Q: The target is a Roadblock/LAMTOR2 domain-containing protein from Natrialbaceae.

Target sequence: MTDPDSTYGEVVAYARDDLGDDLRAVDYFDSTEYASLYIRDDVAGLYTESEFERMSVERMSNLLNVSFFEGIYDVGDFQYSVRRFDEALLIFIPVSDSSGLVISTEVDLSTSIVRFAEECFDLAQAATE

Starting nanobody, numbered sequentially along the chain: QVQLQESGGGLVQAGGSLRLSCAASGTTVSGKSMGWYRQAPGKQREWVAGIWVIDSTSYADFVKGRFTISRDNAKNTVFLQMNSLKPEDTAVYYCNRVIWRLGGQEQPWGKGTQVTVSS

A: Every structure and effect described here comes from computer prediction, not measurement.

Q: What does Ser58Met/Leu102His do to the starting nanobody?

A: The pair is predicted to destabilize the complex severely, leaving no reliable pose. In the starting design, our first template, Ser58 of CDR2 hydrogen-bonds to the backbone of target Ile39, which methionine's side chain cannot do. Leu102 of CDR3 rests against target Thr32, Glu33 and Ser56, where a polar ring may fit poorly. Either mutation could be responsible.

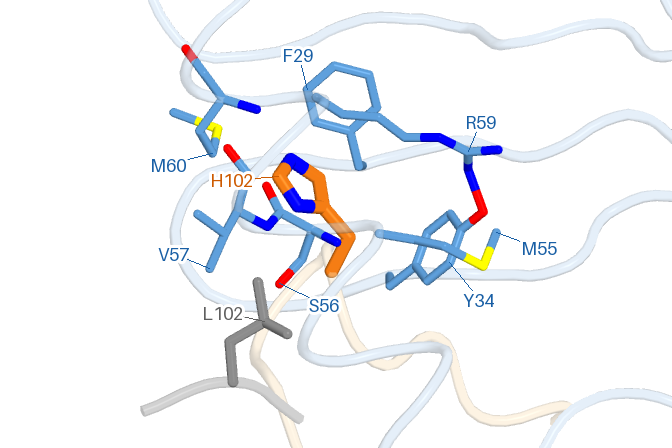
Leu102His laid onto the template's pose near target Tyr34, Met55 and Ser56, with the old side chain gray, the new one orange and target residues blue. In every panel, a dashed line is a polar contact in that particular model; the discussion ignores those that don't recur across predictions.

Q: How does Ser33Asp in CDR1 fare?

A: It is predicted to diminish binding sharply, and no trustworthy pose emerges. The binder's Ser33 hydrogen-bonds to the backbone of target Ser36 and Leu37, while its own backbone bonds to target Asp5. Aspartate probably cannot replace the hydroxyl as a donor, and it brings negative charge near Asp5.

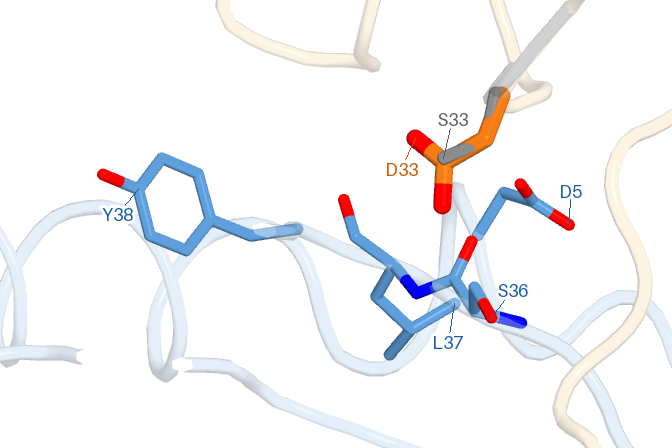
Ser33Asp laid onto the template's pose beside target Asp5, Ser36 and Leu37.

Q: What about Val53Leu in CDR2?

A: Strong destabilization of the complex is predicted, with the binder's placement uncertain. Val53 nestles against target Asp5, Val12 and Leu37 and pairs its backbone with Leu37. Leucine is also hydrophobic, so the likely problem is shape: its longer side chain may push the paired backbones apart.

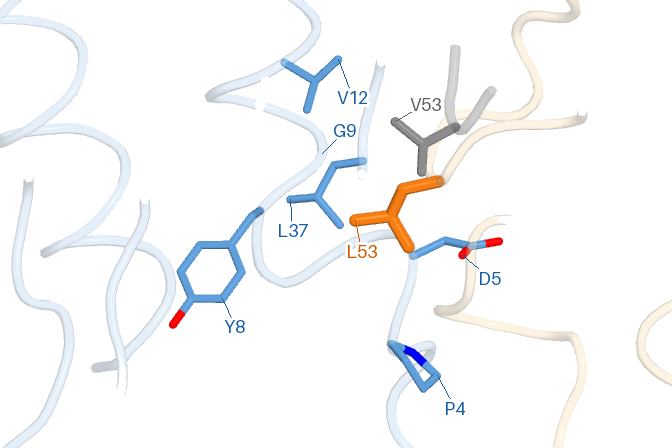
Val53Leu among target Asp5, Gly9, Val12 and Leu37.

Q: And Tyr59His/Ile99Val, spanning CDR2 and CDR3?

A: This variant is predicted to stabilize the complex and becomes the template. His59 keeps tyrosine's backbone hydrogen bond to target Asp41, and Val99 lies against target Ala35 as isoleucine did. The binder's neighboring Trp100 gains packing against target Tyr34. A smaller residue 99 may let CDR3 settle closer, but neither mutation can be credited alone.

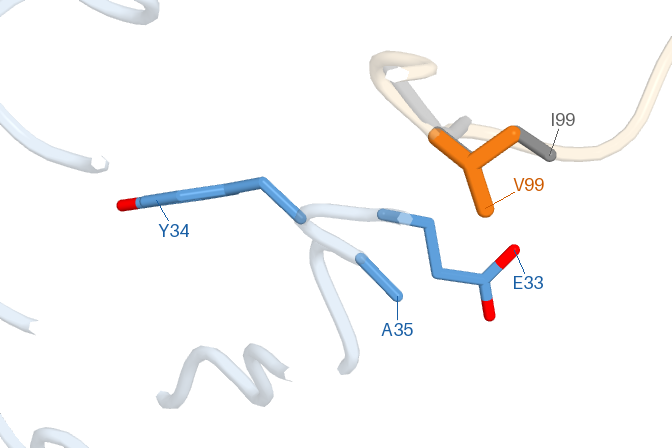
Ile99Val beside target Glu33, Tyr34 and Ala35.

Q: What happens with Ser33Gln?

A: Binding is predicted to diminish greatly, and the pose cannot be trusted. Glutamine is neutral and can donate hydrogen bonds, so charge alone cannot explain both results at this position. Serine's short reach probably suits the narrow space beside the backbone of target Ser36 and Leu37.

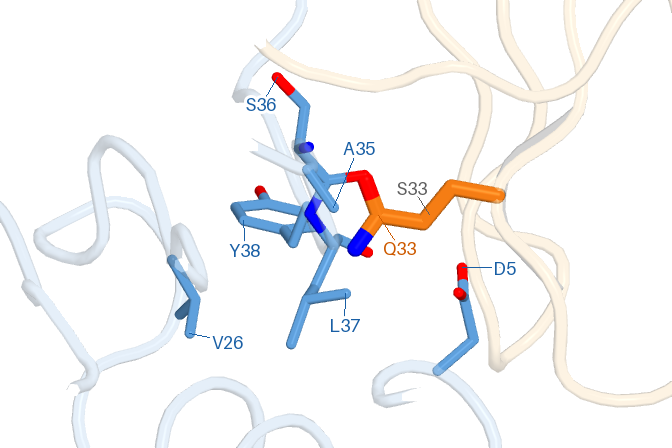
Ser33Gln laid onto the template's pose near target Asp5, Ser36 and Leu37.

Q: What is the effect of Gly31Thr in CDR1?

A: It is predicted to destabilize the complex markedly. Glycine only grazes target Asp5 and Ser6, and threonine adds just a brush with Asp3. Elsewhere, the binder's Lys32 shifts its packing from target Asp5 to Asp3, and Ser33 and Trp52 lose their hydrogen bonds to the backbone of target Leu37 and Ile39, respectively. Glycine may permit a loop shape that keeps these residues aligned.

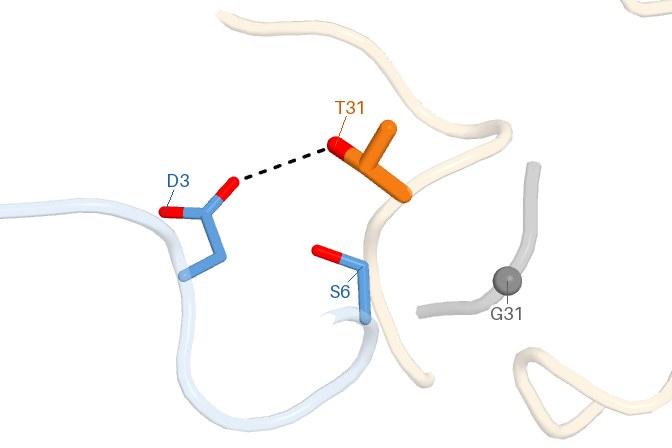
Gly31Thr near target Asp3 and Ser6.

Q: How does Val53Arg/Ile54Leu compare with the template?

A: It is predicted to diminish binding drastically, with no dependable pose. The binder's Val53 and Ile54 both lie against a target helix, with Ile54 touching Val12, Ala13 and Arg16 as well as the strand residue Tyr38. Arginine seems too long for a site that disfavors even leucine, though the mutation at 54 may also contribute.

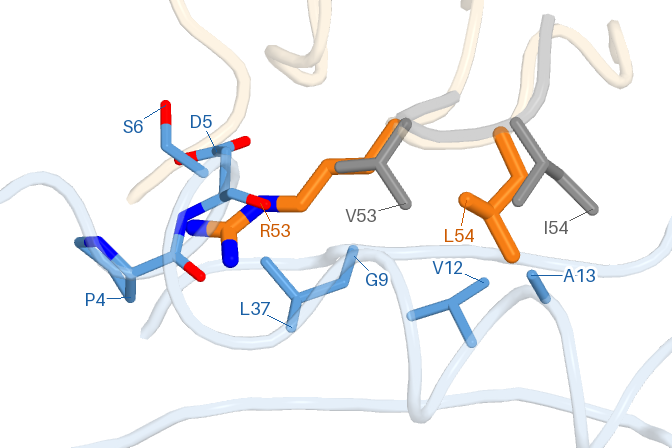
Val53Arg/Ile54Leu laid onto the template's pose near target Asp5, Val12, Ala13 and Leu37.

Q: What does Ser56Gly in CDR2 do?

A: The prediction is a heavily destabilized complex whose arrangement is unresolved. The binder's Ser56 makes only glancing contact with target Tyr38, so the contacts do not explain this. Glycine might make the loop too flexible.

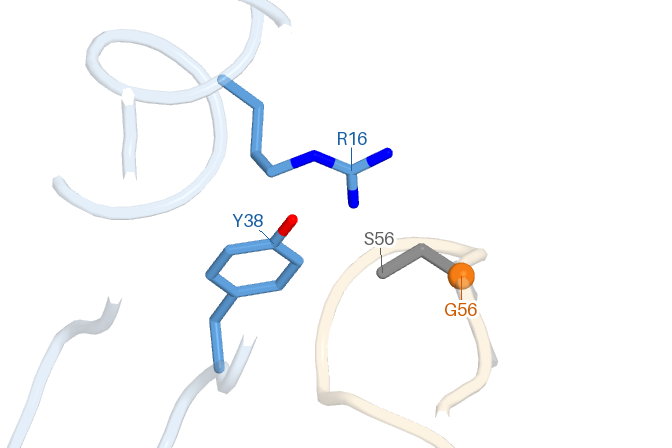
Ser56Gly near target Arg16 and Tyr38.

Q: And Val98Asn in CDR3?

A: It is predicted to boost binding, so Asn98 joins the template. The backbone pairing with target Ser36 persists, although valine's packing on that residue goes. The binder's Val99 now reaches target Glu33, while Ser33 loses its bond to target Leu37. A polar side chain may suit the surroundings of Ser36, but these mixed changes do not clearly account for the gain.

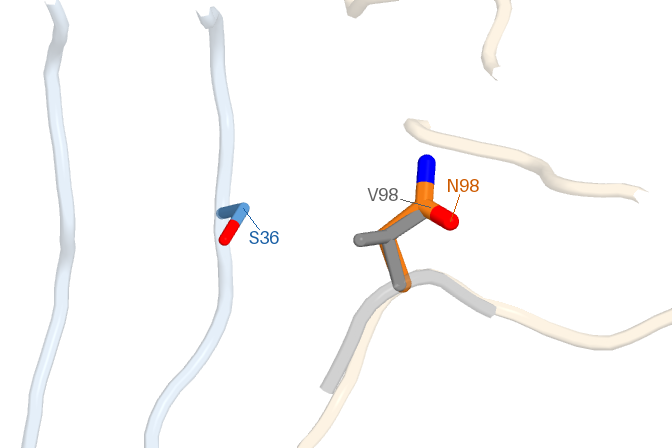
Val98Asn beside target Ser36.

Q: What comes of Ser56Asn/Ser58Gly?

A: Together they are predicted to destabilize the complex substantially. Asn56 gains packing on target Tyr38 and a hydrogen bond to the backbone of Ile39. However, Gly58 loses serine's bond to Ile39 and most of its contact with target Asp41, and the binder's Trp52 trades its own Ile39 bond for one to target Ser36. The original network seems preferable, though the two mutations' effects cannot be separated.

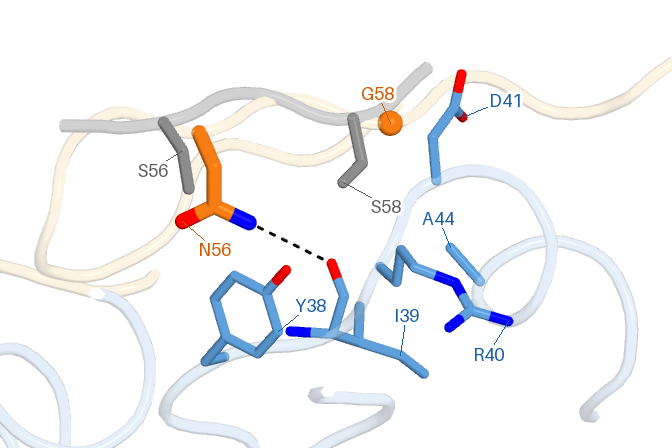
Ser56Asn/Ser58Gly near target Tyr38, Ile39 and Asp41.

Q: How about Val53Asp?

A: A steep drop in binding is predicted, and no credible pose remains. Aspartate would place a charge against hydrophobic target Val12 and Leu37, close to the like-charged Asp5. Taken with the leucine result, this suggests that the site needs both a compact shape and a nonpolar surface.

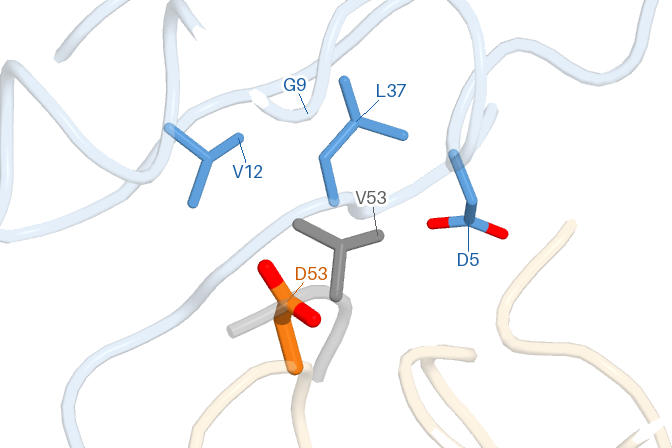
Val53Asp among target Asp5, Val12 and Leu37.

Q: What does Val99Phe in CDR3 do?

A: It is predicted to destabilize the complex, though less than the other losses so far. Phenylalanine touches target Glu33 and Ala35 just as valine does, and the binder's Leu102 gains contact with target Tyr34. The contacts offer no clear cause, but a bulky nonpolar ring may be a poor neighbor for Glu33.

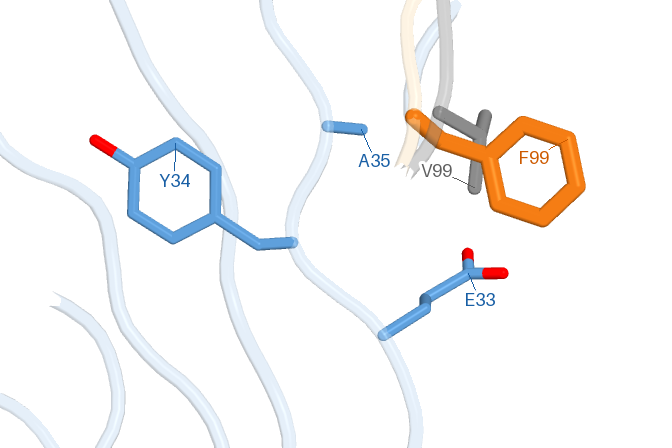
Val99Phe beside target Glu33, Tyr34 and Ala35.

Q: And Ile54Val in CDR2?

A: Predicted binding is essentially unchanged, and the template keeps Ile54. Valine still packs against target Val12 and Ala13 but no longer reaches Arg16 or Tyr38. The hydrophobic contact with the first pair therefore seems to be the part that matters.

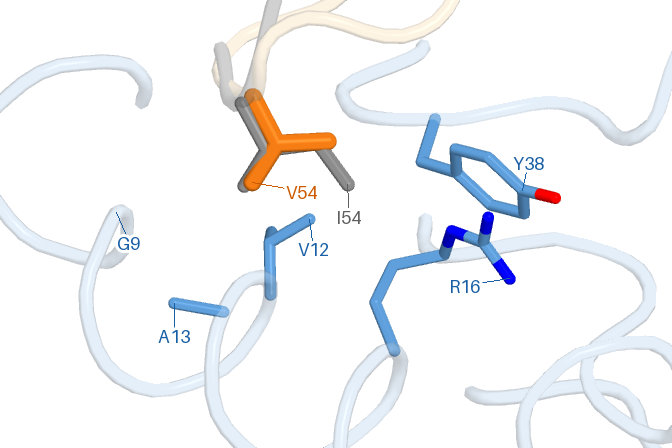
Ile54Val near target Val12, Ala13, Arg16 and Tyr38.

Q: What happens with Val99His?

A: This mutation is predicted to stabilize the complex and is carried into the template. Histidine keeps valine's packing on target Glu33 and Ala35, extends it to Pro4, and hydrogen-bonds to Asp5 and Glu33. Since phenylalanine goes the other way, the benefit probably comes from the ring nitrogens, which can donate hydrogen bonds to these acidic residues.

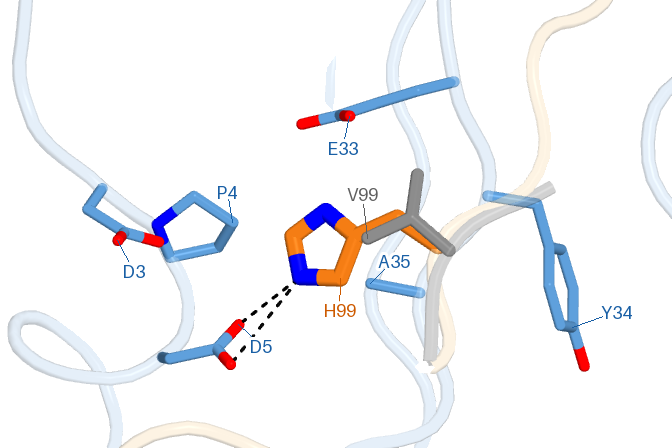
Val99His among target Pro4, Asp5, Glu33 and Ala35.

Q: How does Gly31Tyr fare?

A: It is predicted to diminish binding profoundly, leaving the pose in doubt. The binder's Gly31 only skims target Asp5, so there is little direct contact to lose. As with threonine, adding a side chain may disturb the shape of CDR1.

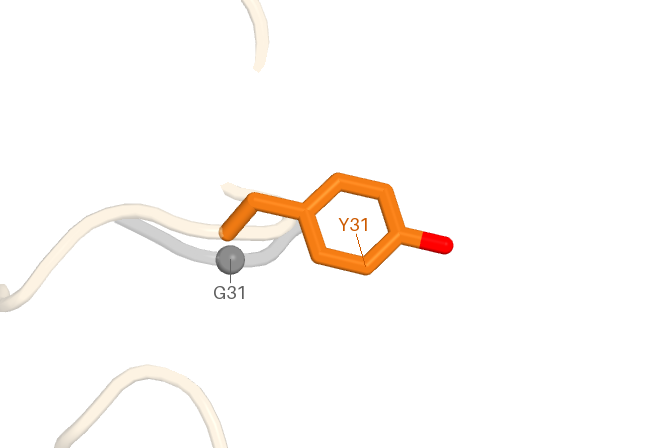
Gly31Tyr laid onto the template's pose, with no target residue close enough to be drawn.

Q: What about Val53Asp/Leu102Pro?

A: Major destabilization of the complex is predicted, again without a reliable pose. The binder's Leu102 pairs its backbone with target Thr32, and proline, lacking an amide hydrogen, could disrupt that pairing. But Val53Asp has a similarly large effect alone, so proline's share is unknown.

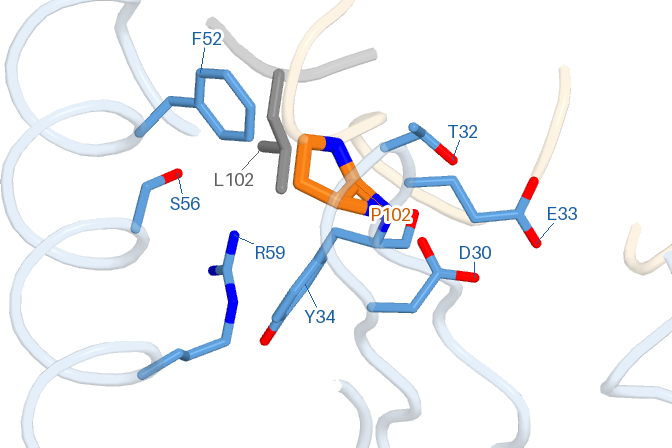
Leu102Pro near target Thr32, Glu33 and Ser56.

Q: Which design comes out best overall?

A: The template carrying Tyr59His/Val98Asn/Ile99His, which is predicted to boost binding greatly over the start and has a confidently modelled interface.

Final sequence: QVQLQESGGGLVQAGGSLRLSCAASGTTVSGKSMGWYRQAPGKQREWVAGIWVIDSTSHADFVKGRFTISRDNAKNTVFLQMNSLKPEDTAVYYCNRNHWRLGGQEQPWGKGTQVTVSS

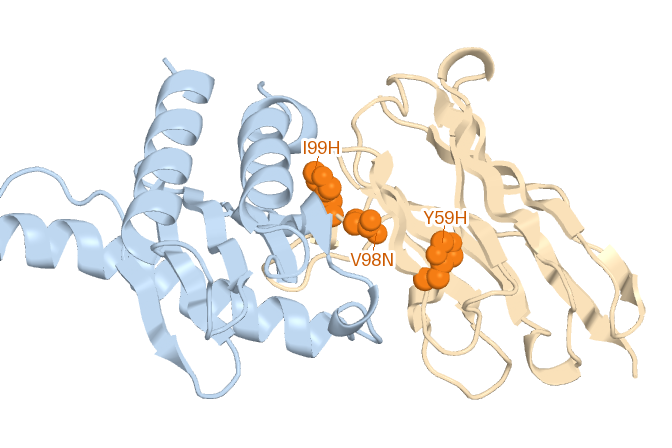
The whole final complex, with the target pale blue, the binder pale orange and the side chains that differ from the start as orange spheres.

Q: What does this target want from a binder?

A: The predictions favor backbone pairing along the target's stretch from Thr32 to Leu37, supplied by binder residues 53, 98, 100 and 102. Around that, Trp52 covers target Ser36 through Ile39, Trp100 packs against Tyr34 and Phe52, and Lys32 and Arg97 form salt bridges in the acidic patch of Asp3 and Asp5, though none of these side chains is varied here.

On the binder, they favor compact, nonpolar valine at 53, isoleucine or valine at 54, and a small hydroxyl at 33 and probably 58 to bond with the target's backbone. Gly31 and Ser56 are best kept despite their faint contacts. The gains center on polar residues in CDR3: asparagine at 98, and histidine at 99 to engage target Asp5 and Glu33.

They disfavor longer or charged side chains at 33 and 53, added bulk at 31, glycine at 56, and a large nonpolar ring at 99.